Student: The target is an alkylhydroperoxidase AhpD family core domain-containing protein from Clostridia, with this sequence: MNKGETLLNQLAEGKVLLQKELPEAMTKFQELHDTILKDGKLSVRQKRLIGLGMALVLKCDYCIAIHLKAIKDMGIGFDEVLEVCSMAMLMHGGPGFAYSTLVARLWNEI

The starting binder is an antibody Fv: VH: EVQLVESGGGLVQPGGSLKLSCAASGFTFSDSFMNWVRQAPGKGLEWVARIQIKSNSYDTYYADSVKDRFTISRDDSKNTAYLQMNNLKTEDTAVYYCARVISDGPRLFDYWGQGTLVTVSS VL: QTVVTQEPSLTVSPGGTVTLTCGSSTGAITASNVVNWVQQKPGQAPRGLIGSSGKKVSGTPARFSGSLLGGKAALTLSGVQPEDEAEYYCLLLSSKKDVFGGGTKLTVL

In silico complex, binder last:
């Protein structure tokens, strides 16, 4: 499996284990996620792109992978993802650049 | 008014080929993903293929049942999507619909054509 | 192989409320998933109704609403009309493949 698939699979496996051992906490977290990811003043599209930018700055590989999957499932193009990467470079410098290279790699893997 | 008009259906023998066309009007064709969806007689809907837009490098995707036999394409200068169907089988008998998918948010199948019938029998 | 599951049939009286559900064999449907609902009236071509986040196709009546319910996508019709008698398909979209459910036949009696 490539790196993108590995990250997504590891996250999914861990989520199953957390659901088993922390069912109430995991249920409430899912409810929060589903409440926030609706169209409001900002669309779900905008919220996913913002989330990707946050994931880049947080240096969270799992978060980057899951946001890219959601972005691809929505049909958002790579050109908009690259604009998010450019904002991460502006705001975070060298680390923003480094994690943007991860985004570019994962785009074709997921 | 958004319109999608399929054509090119007909009767063909197993192993034969057909090319379907979907002529579009009433919207900016180059900004929309185009899809083929089929419905066998008395059955439900089955997604067949998708072609994306220039910003997605015109990527194509297929259902497993048609992969390597069918090819989706588009000509943005003619506002037309196509489905080349090769090595047709009796189970490919269906009404074939083209459908527009908007991609400026979560993908949404909004407008459909009236369909064209493909019959594969000896 | 992803399987999308819907009730085979449901019946509702005119003016009533009915909820159609859509489940996935790969796990719970959440806001991370892209789900569409499609209506097909007898003898007609399909039409889109409503998608993820509750976005409606132009012309979808206000009585249709989409939601998430217990790990499934849900389509609720409030104040059902006779013209709502149709087959309703759930569609789960992903980057590589799109999968229809088996459809729910809604009868309005």
């Amino acid at each position: 499996m490539n790196k993108g698939e590995t990250l997504l699979n590891q996250l999914a496996e861990g989520k199953v284990l957390l659901q088993k051992e922390l069912p109430e906490a995991m249920t409430k977290f899912q409810e929060l996620h589903d409440t926030i990811l609706k169209d409001g003043k900002l669309s779900v599209r905008q919220k996913r792109l913002i989330g990707l930018g946050m994931a880049l700055v947080l240096k969270c590989d799992y978060c980057i992978a899951i946001h890219l999957k959601a972005i691809k499932d929505m049909g958002i193009g790579f050109d908009e993802v690259l604009e998010v990467c450019s904002m991460a470079m502006l705001m975070h410098g060298g680390p923003g650049f480094a994690y943007s290279t991860l985004v570019a790699r994962l785009w074709n893997e997921i | 008014e958004v319109q999608l008009v399929e054509s090119g259906g007909g009767l063909v023998q197993p192993g034969g080929s057909l090319k379907l066309s979907c002529a579009a009007s009433g919207f900016t064709f180059s900004d929309s993903f185009m899809n083929w969806v089929r419905q066998a007689p008395g059955k439900g809907l089955e997604w067949v293929a998708r072609i994306q837009i220039k910003s997605n490098s015109y990527d194509t995707y297929y259902a497993d049942s048609v992969k390597d036999r069918f090819t989706i394409s588009r000509d943005d200068s003619k506002n037309t999507a196509y489905l080349q169907m090769n090595n047709l089988k009796t189970e490919d008998t269906a009404v074939y619909y083209c459908a527009r998918v908007i991609s400026d948010g979560p993908r949404l199948f909004d407008y459909w054509g009236q369909g064209t019938l493909v019959t594969v029998s000896s | 192989q992803t399987v999308v599951t819907q009730e085979p049939s449901l019946t509702v009286s005119p003016g009533g409320t009915v909820t159609l559900t859509c489940g996935s064999s790969t796990g719970a449907i959440t806001a991370s998933n892209v789900v569409n609902w499609v209506q097909q009236k007898p003898g007609q071509a399909p039409r889109g109704l409503i998608g993820s986040s509750g976005k409606k196709v132009s012309g979808t009546p206000a009585r249709f609403s989409g939601s998430l319910l217990g790990g499934k996508a849900a389509l609720t019709l409030s104040g059902v009309q006779p013209e709502d008698e149709a087959e309703y398909y759930c569609l789960l979209l992903s980057s590589k493949k799109d999968v229809f459910g088996g459809g729910t036949k809604l009868t309005v009696l």

Where do they meet?

Tutor: At a largely helical site with adjoining loops. H: and L: mark the binder's heavy and light chains, and target residues have no prefix. Numbering is sequential along each chain, not an antibody scheme.

CDR-L1 lies against Q30, H33, D34, L37 and R48, with CDR-L2 beside D39. The stretch from K72 to G75, where a helix runs into a loop, meets residues from both chains. All structures and outcomes here come from computation rather than measurement. Each candidate is compared with the baseline, the best design up to that point.

Student: Do H:F33L and H:S55T together reduce the predicted affinity?

Tutor: Yes, predicted affinity falls sharply, so neither is kept. In the baseline, H:F33 in CDR-H1 rests on G75, while H:S55 in CDR-H2 only grazes F78 and D79. The candidate has no reliable bound model. Glycine leaves its backbone exposed to a flat ring, which leucine may replace poorly, but either substitution could be responsible.

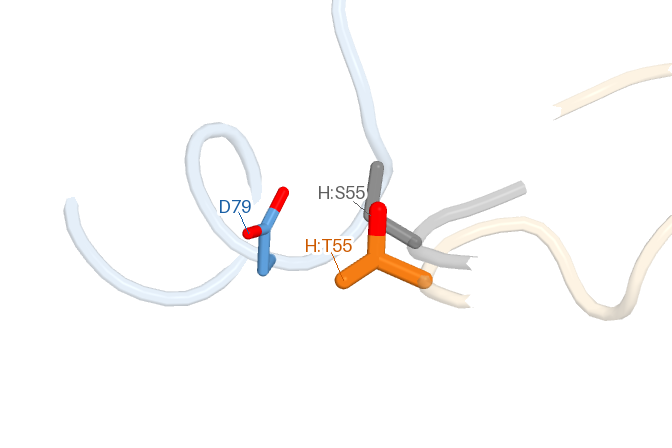
H:S55T is shown near target D79, with the old side chain gray, the new one orange and the target blue. Here and below, any dashes link polar atoms that lie close in one sampled model; the text follows the consensus of the predictions, so the two can differ.

Student: With H:R107T and L:V34Y, is this expected to be a worse binder than the baseline?

Tutor: Yes, it is expected to bind worse, and the baseline stands. H:R107 in CDR-H3 hydrogen-bonds to the backbones of D73 and M74 and lies against M74 and G75. L:V34 in CDR-L1 touches D73 and M74. The candidate's placement is too uncertain to give new contacts. Threonine may lack the reach, or tyrosine may crowd the same patch.

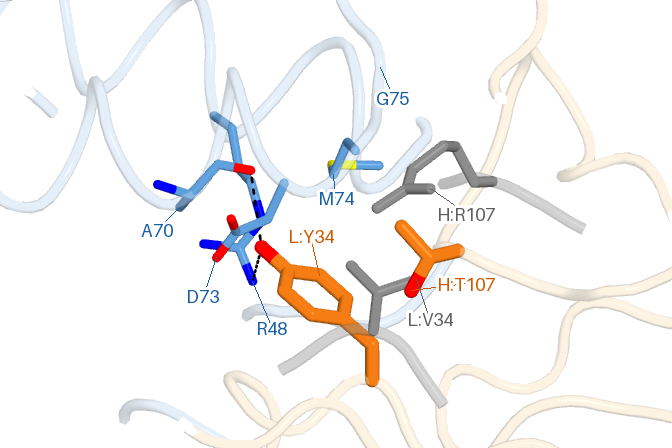
L:V34Y and H:R107T are shown with target R48, A70, D73, M74 and G75.

Student: Up, down, or flat: predicted binding after L:A31G?

Tutor: Far down, so alanine stays. L:A31 in CDR-L1 nestles against D34 and L37, and its backbone hydrogen-bonds to D34. No trustworthy complex emerges with glycine. It could in principle make the same backbone bond, so the likely costs are the missing methyl group and a floppier loop.

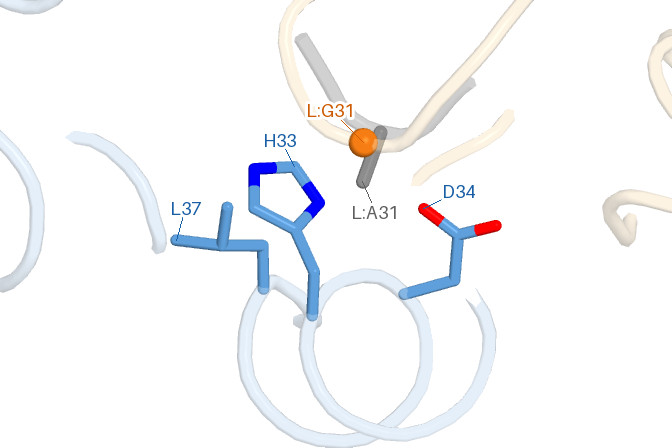
L:A31G is shown with target H33, D34 and L37.

Student: Does H:G105Y reduce the computed affinity?

Tutor: No, computed affinity seems steady, and the substitution is not carried forward. H:G105 in CDR-H3 only brushes R45 and M74, whereas tyrosine leans on D39 and hydrogen-bonds to it. The cost of stripping water from that carboxylate may cancel the gain.

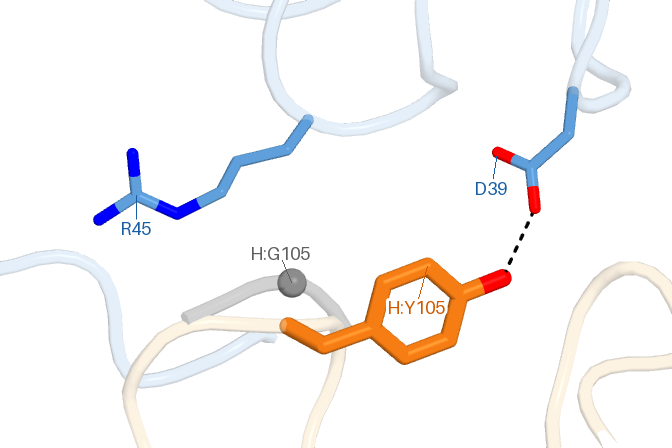
H:G105Y is shown with target D39 and R45.

Student: Is the binder predicted to be worse than the baseline after L:T30S?

Tutor: No, it is predicted to bind about the same, and threonine remains. L:T30 in CDR-L1 sits against Q30. Serine, a methyl group smaller, makes only glancing contact with Q30, H33 and D34, which suggests that this bit of packing contributes little.

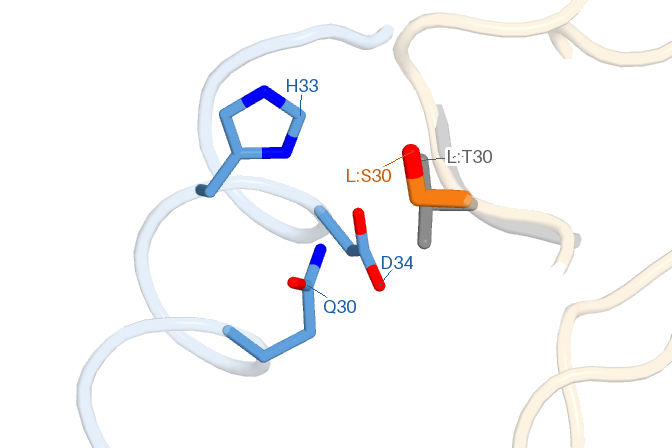
L:T30S is shown with target Q30, H33 and D34.

Student: Is modelled binding up, down, or flat after H:S103Y with L:S53R?

Tutor: Down by a wide margin, so both are dropped. H:S103 in CDR-H3 bonds through its backbone to R45, and L:S53 in CDR-L2 touches and hydrogen-bonds to D39. The candidate cannot be placed with confidence. Arginine might seem a natural partner for D39, but both substitutions put bulk where a small serine sits, and either may not fit.

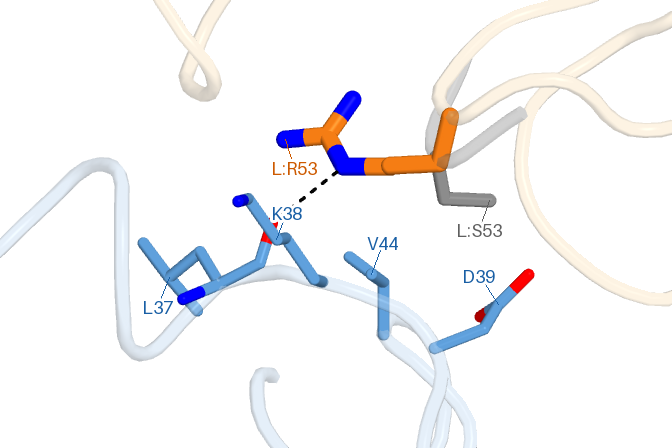
L:S53R is shown with target L37, K38, D39 and V44.

Student: Does L:S32D reduce the predicted affinity?

Tutor: No, predicted affinity increases, and this becomes the baseline. L:S32 in CDR-L1 hydrogen-bonds to H33 and R48. Aspartate keeps the bond to H33 and forms a salt bridge with R48, so the gain plausibly comes from placing a short, negative side chain against a positive one. Elsewhere, the backbone of L:A31 gains a hydrogen bond to R48, and H:N56 in CDR-H2 gains one to the backbone of G75.

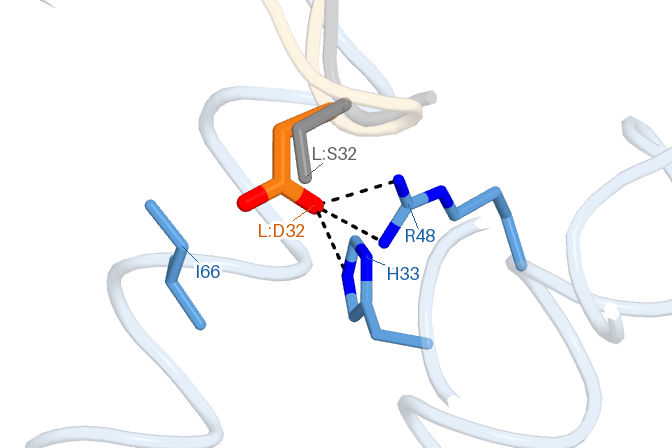
L:S32D is shown with target H33, R48 and I66.

Student: Is adding L:S95T expected to make a worse binder than this new baseline?

Tutor: No, it is expected to bind better, and L:S95T is carried forward alongside L:S32D. L:S95 in CDR-L3 rests against K72 and makes a backbone hydrogen bond to D73. Threonine preserves both and adds a side-chain hydrogen bond to D73. Its branching may hold the hydroxyl in a more useful orientation. The backbone bond between H:R107 and M74, seen in the starting design, also reappears.

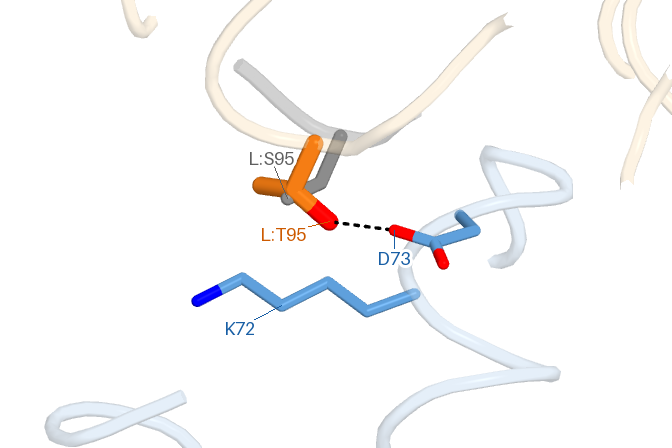
L:S95T is shown with target K72 and D73.

Student: Up, down, or flat: computed binding after L:L93H?

Tutor: Down, so leucine stays. L:L93 in CDR-L3 hardly reaches D73. Histidine presses against it and hydrogen-bonds to its backbone, while L:T95 gains bonds to the backbones of K72 and D73. However, M74 loses both its packing with H:P106 and its backbone bond with H:R107. The light chain's new contacts may come at the expense of the heavy chain's fit.

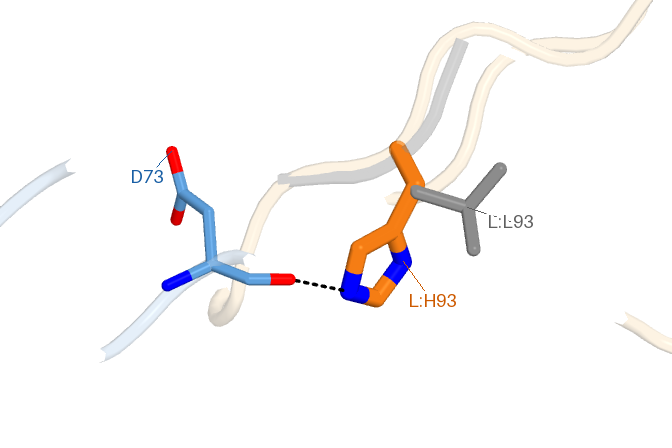
L:L93H is shown with target D73.

Student: Do H:S103L and H:P106G reduce the modelled affinity?

Tutor: No, modelled affinity rises, and both CDR-H3 substitutions join the baseline. Going into this candidate, H:S103 only skims G75, and leucine likewise skims M74 and G75. H:P106 packs against M74, which glycine scarcely touches, and the backbone bond from H:R107 to M74 is lost. These contacts do not explain the improvement. The loop may adopt a more comfortable shape, but neither substitution can be credited alone.

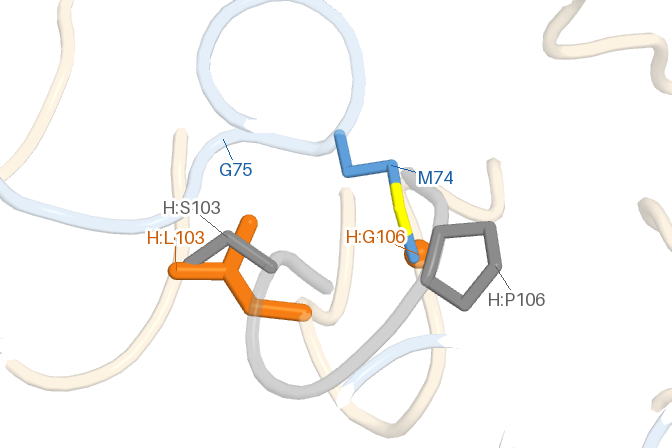
H:S103L and H:P106G are shown with target M74 and G75.

Student: With L:L93V and L:S94D, is the binder predicted to be worse than that baseline?

Tutor: Yes, it is predicted to bind worse, and the pair is set aside. In CDR-L3, L:V93 stays at the fringe of D73, as leucine does. L:S94 lightly touches K69 and D73, and aspartate there forms a salt bridge with K69 but also brings its negative charge close to D73. Repulsion may outweigh the bridge, though shortening L:L93 could also contribute.

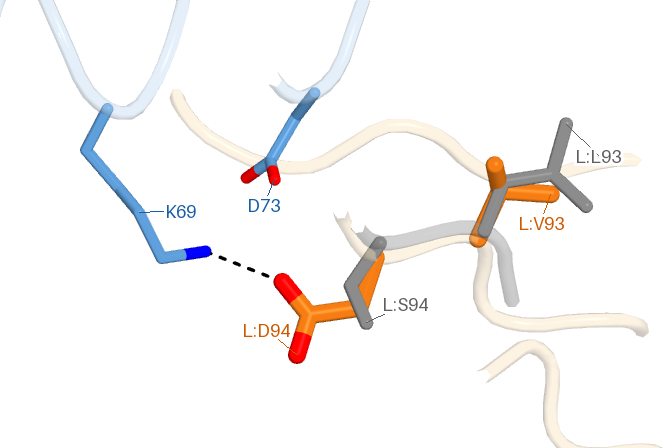
L:S94D and L:L93V are shown with target K69 and D73.

Student: Is expected binding up, down, or flat after L:S94Y?

Tutor: Flat, so serine is retained. Tyrosine, like serine, makes only marginal contact with K69 and D73. The position seems to have room for a large neutral side chain without rewarding it.

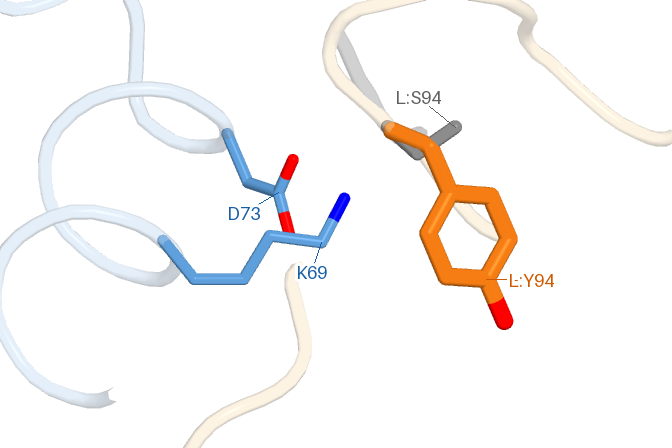
L:S94Y is shown with target K69 and D73.

Student: Does L:S53K reduce the predicted affinity?

Tutor: Yes, predicted affinity decreases, and the baseline holds. In this baseline, L:S53 in CDR-L2 just brushes K38, D39 and V44. Lysine packs against V44 but forms no salt bridge with D39. A long, positive side chain may be awkward beside hydrophobic V44 and positive K38. That would also fit the earlier candidate containing L:S53R, although arginine is not tested alone.

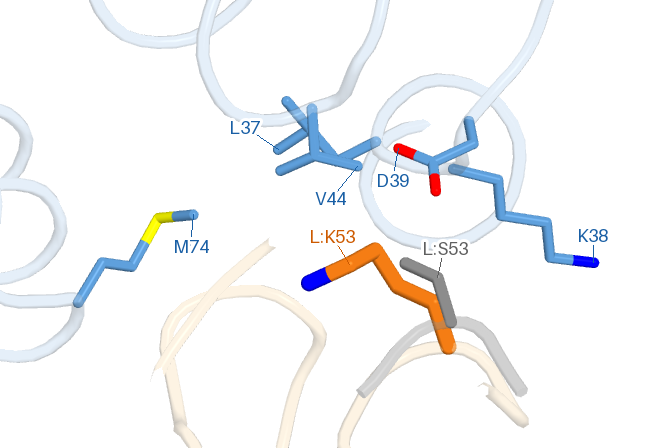
L:S53K is shown with target L37, K38, D39, V44 and M74.

Student: Is the modelled binder worse than the baseline after H:G105R and H:R107L?

Tutor: Yes, it is predicted to bind far worse, and neither is kept. In CDR-H3, H:G105R exchanges faint contact with M74 for faint contact with D39, G40 and S43. H:R107L keeps the packing on M74 but gives up G75 and the hydrogen bond to the D73 backbone. New bonds from L:S53 to the D39 backbone and from L:T95 to the K72 backbone do not compensate. Leucine's side chain cannot donate a hydrogen bond, so losing H:R107 is a plausible cause, though H:G105R may share the blame.

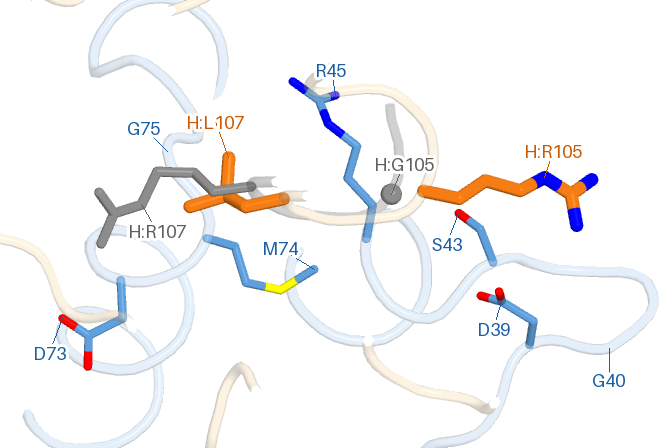
H:R107L and H:G105R are shown with target D39, G40, S43, R45, D73, M74 and G75.

Student: Up, down, or flat: predicted binding after H:S55Y?

Tutor: Flat, and the baseline is unchanged. H:S55 in CDR-H2 grazes G77, F78 and D79, while tyrosine lies against G77 and E80. This seems to be the rim of the site, where extra packing adds little.

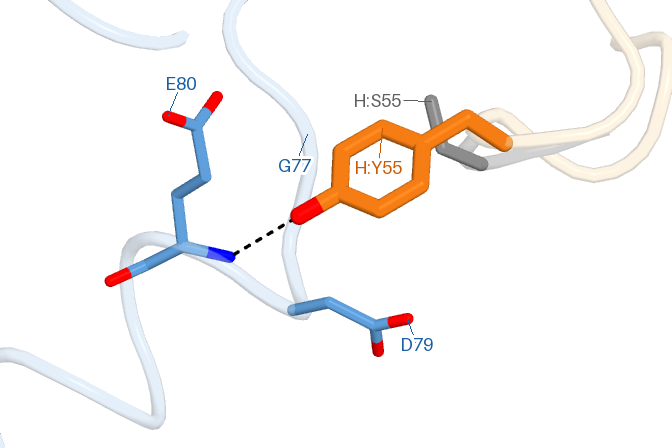
H:S55Y is shown with target G77, D79 and E80.

Student: Which design comes out best overall?

Tutor: The one carrying L:S32D, L:S95T, H:S103L and H:P106G. It is predicted to bind far better than the start, with a confidently modelled interface. Its sequence is: VH: EVQLVESGGGLVQPGGSLKLSCAASGFTFSDSFMNWVRQAPGKGLEWVARIQIKSNSYDTYYADSVKDRFTISRDDSKNTAYLQMNNLKTEDTAVYYCARVILDGGRLFDYWGQGTLVTVSS VL: QTVVTQEPSLTVSPGGTVTLTCGSSTGAITADNVVNWVQQKPGQAPRGLIGSSGKKVSGTPARFSGSLLGGKAALTLSGVQPEDEAEYYCLLLSTKKDVFGGGTKLTVL

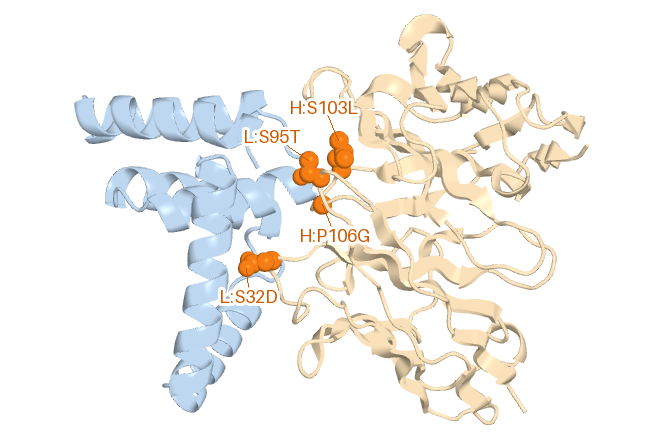
The whole final complex is shown with the target pale blue, the binder pale orange and the side chains that differ from the start as orange spheres.

Student: So what does this target want from a binder?

Tutor: The predictions favor a hold on two patches. Around H33, D34 and R48, they favor alanine at L:31 for close packing and aspartate at L:32 to pair with R48, with framework residue L:L68 also resting on D34.

Along K72 to G75, they favor threonine at L:95, whose hydroxyl reaches D73. Here H:R107 and H:N56 supply hydrogen bonds to the target's backbone, aromatic H:F33 covers G75, and compact L:V34 meets D73 and M74. H:R107, H:F33 and L:V34 look worth preserving, though the evidence comes from paired substitutions. Leucine at H:103 and glycine at H:106 are favored as a pair.

Tyrosine at H:55, H:105 or L:94 brings no clear predicted benefit. The predictions argue against glycine at L:31, a long positive side chain at L:53, histidine at L:93 and, less certainly, a negative charge at L:94 beside D73. They favor an added contact when it suits the neighboring charges and leaves the rest of the interface well seated.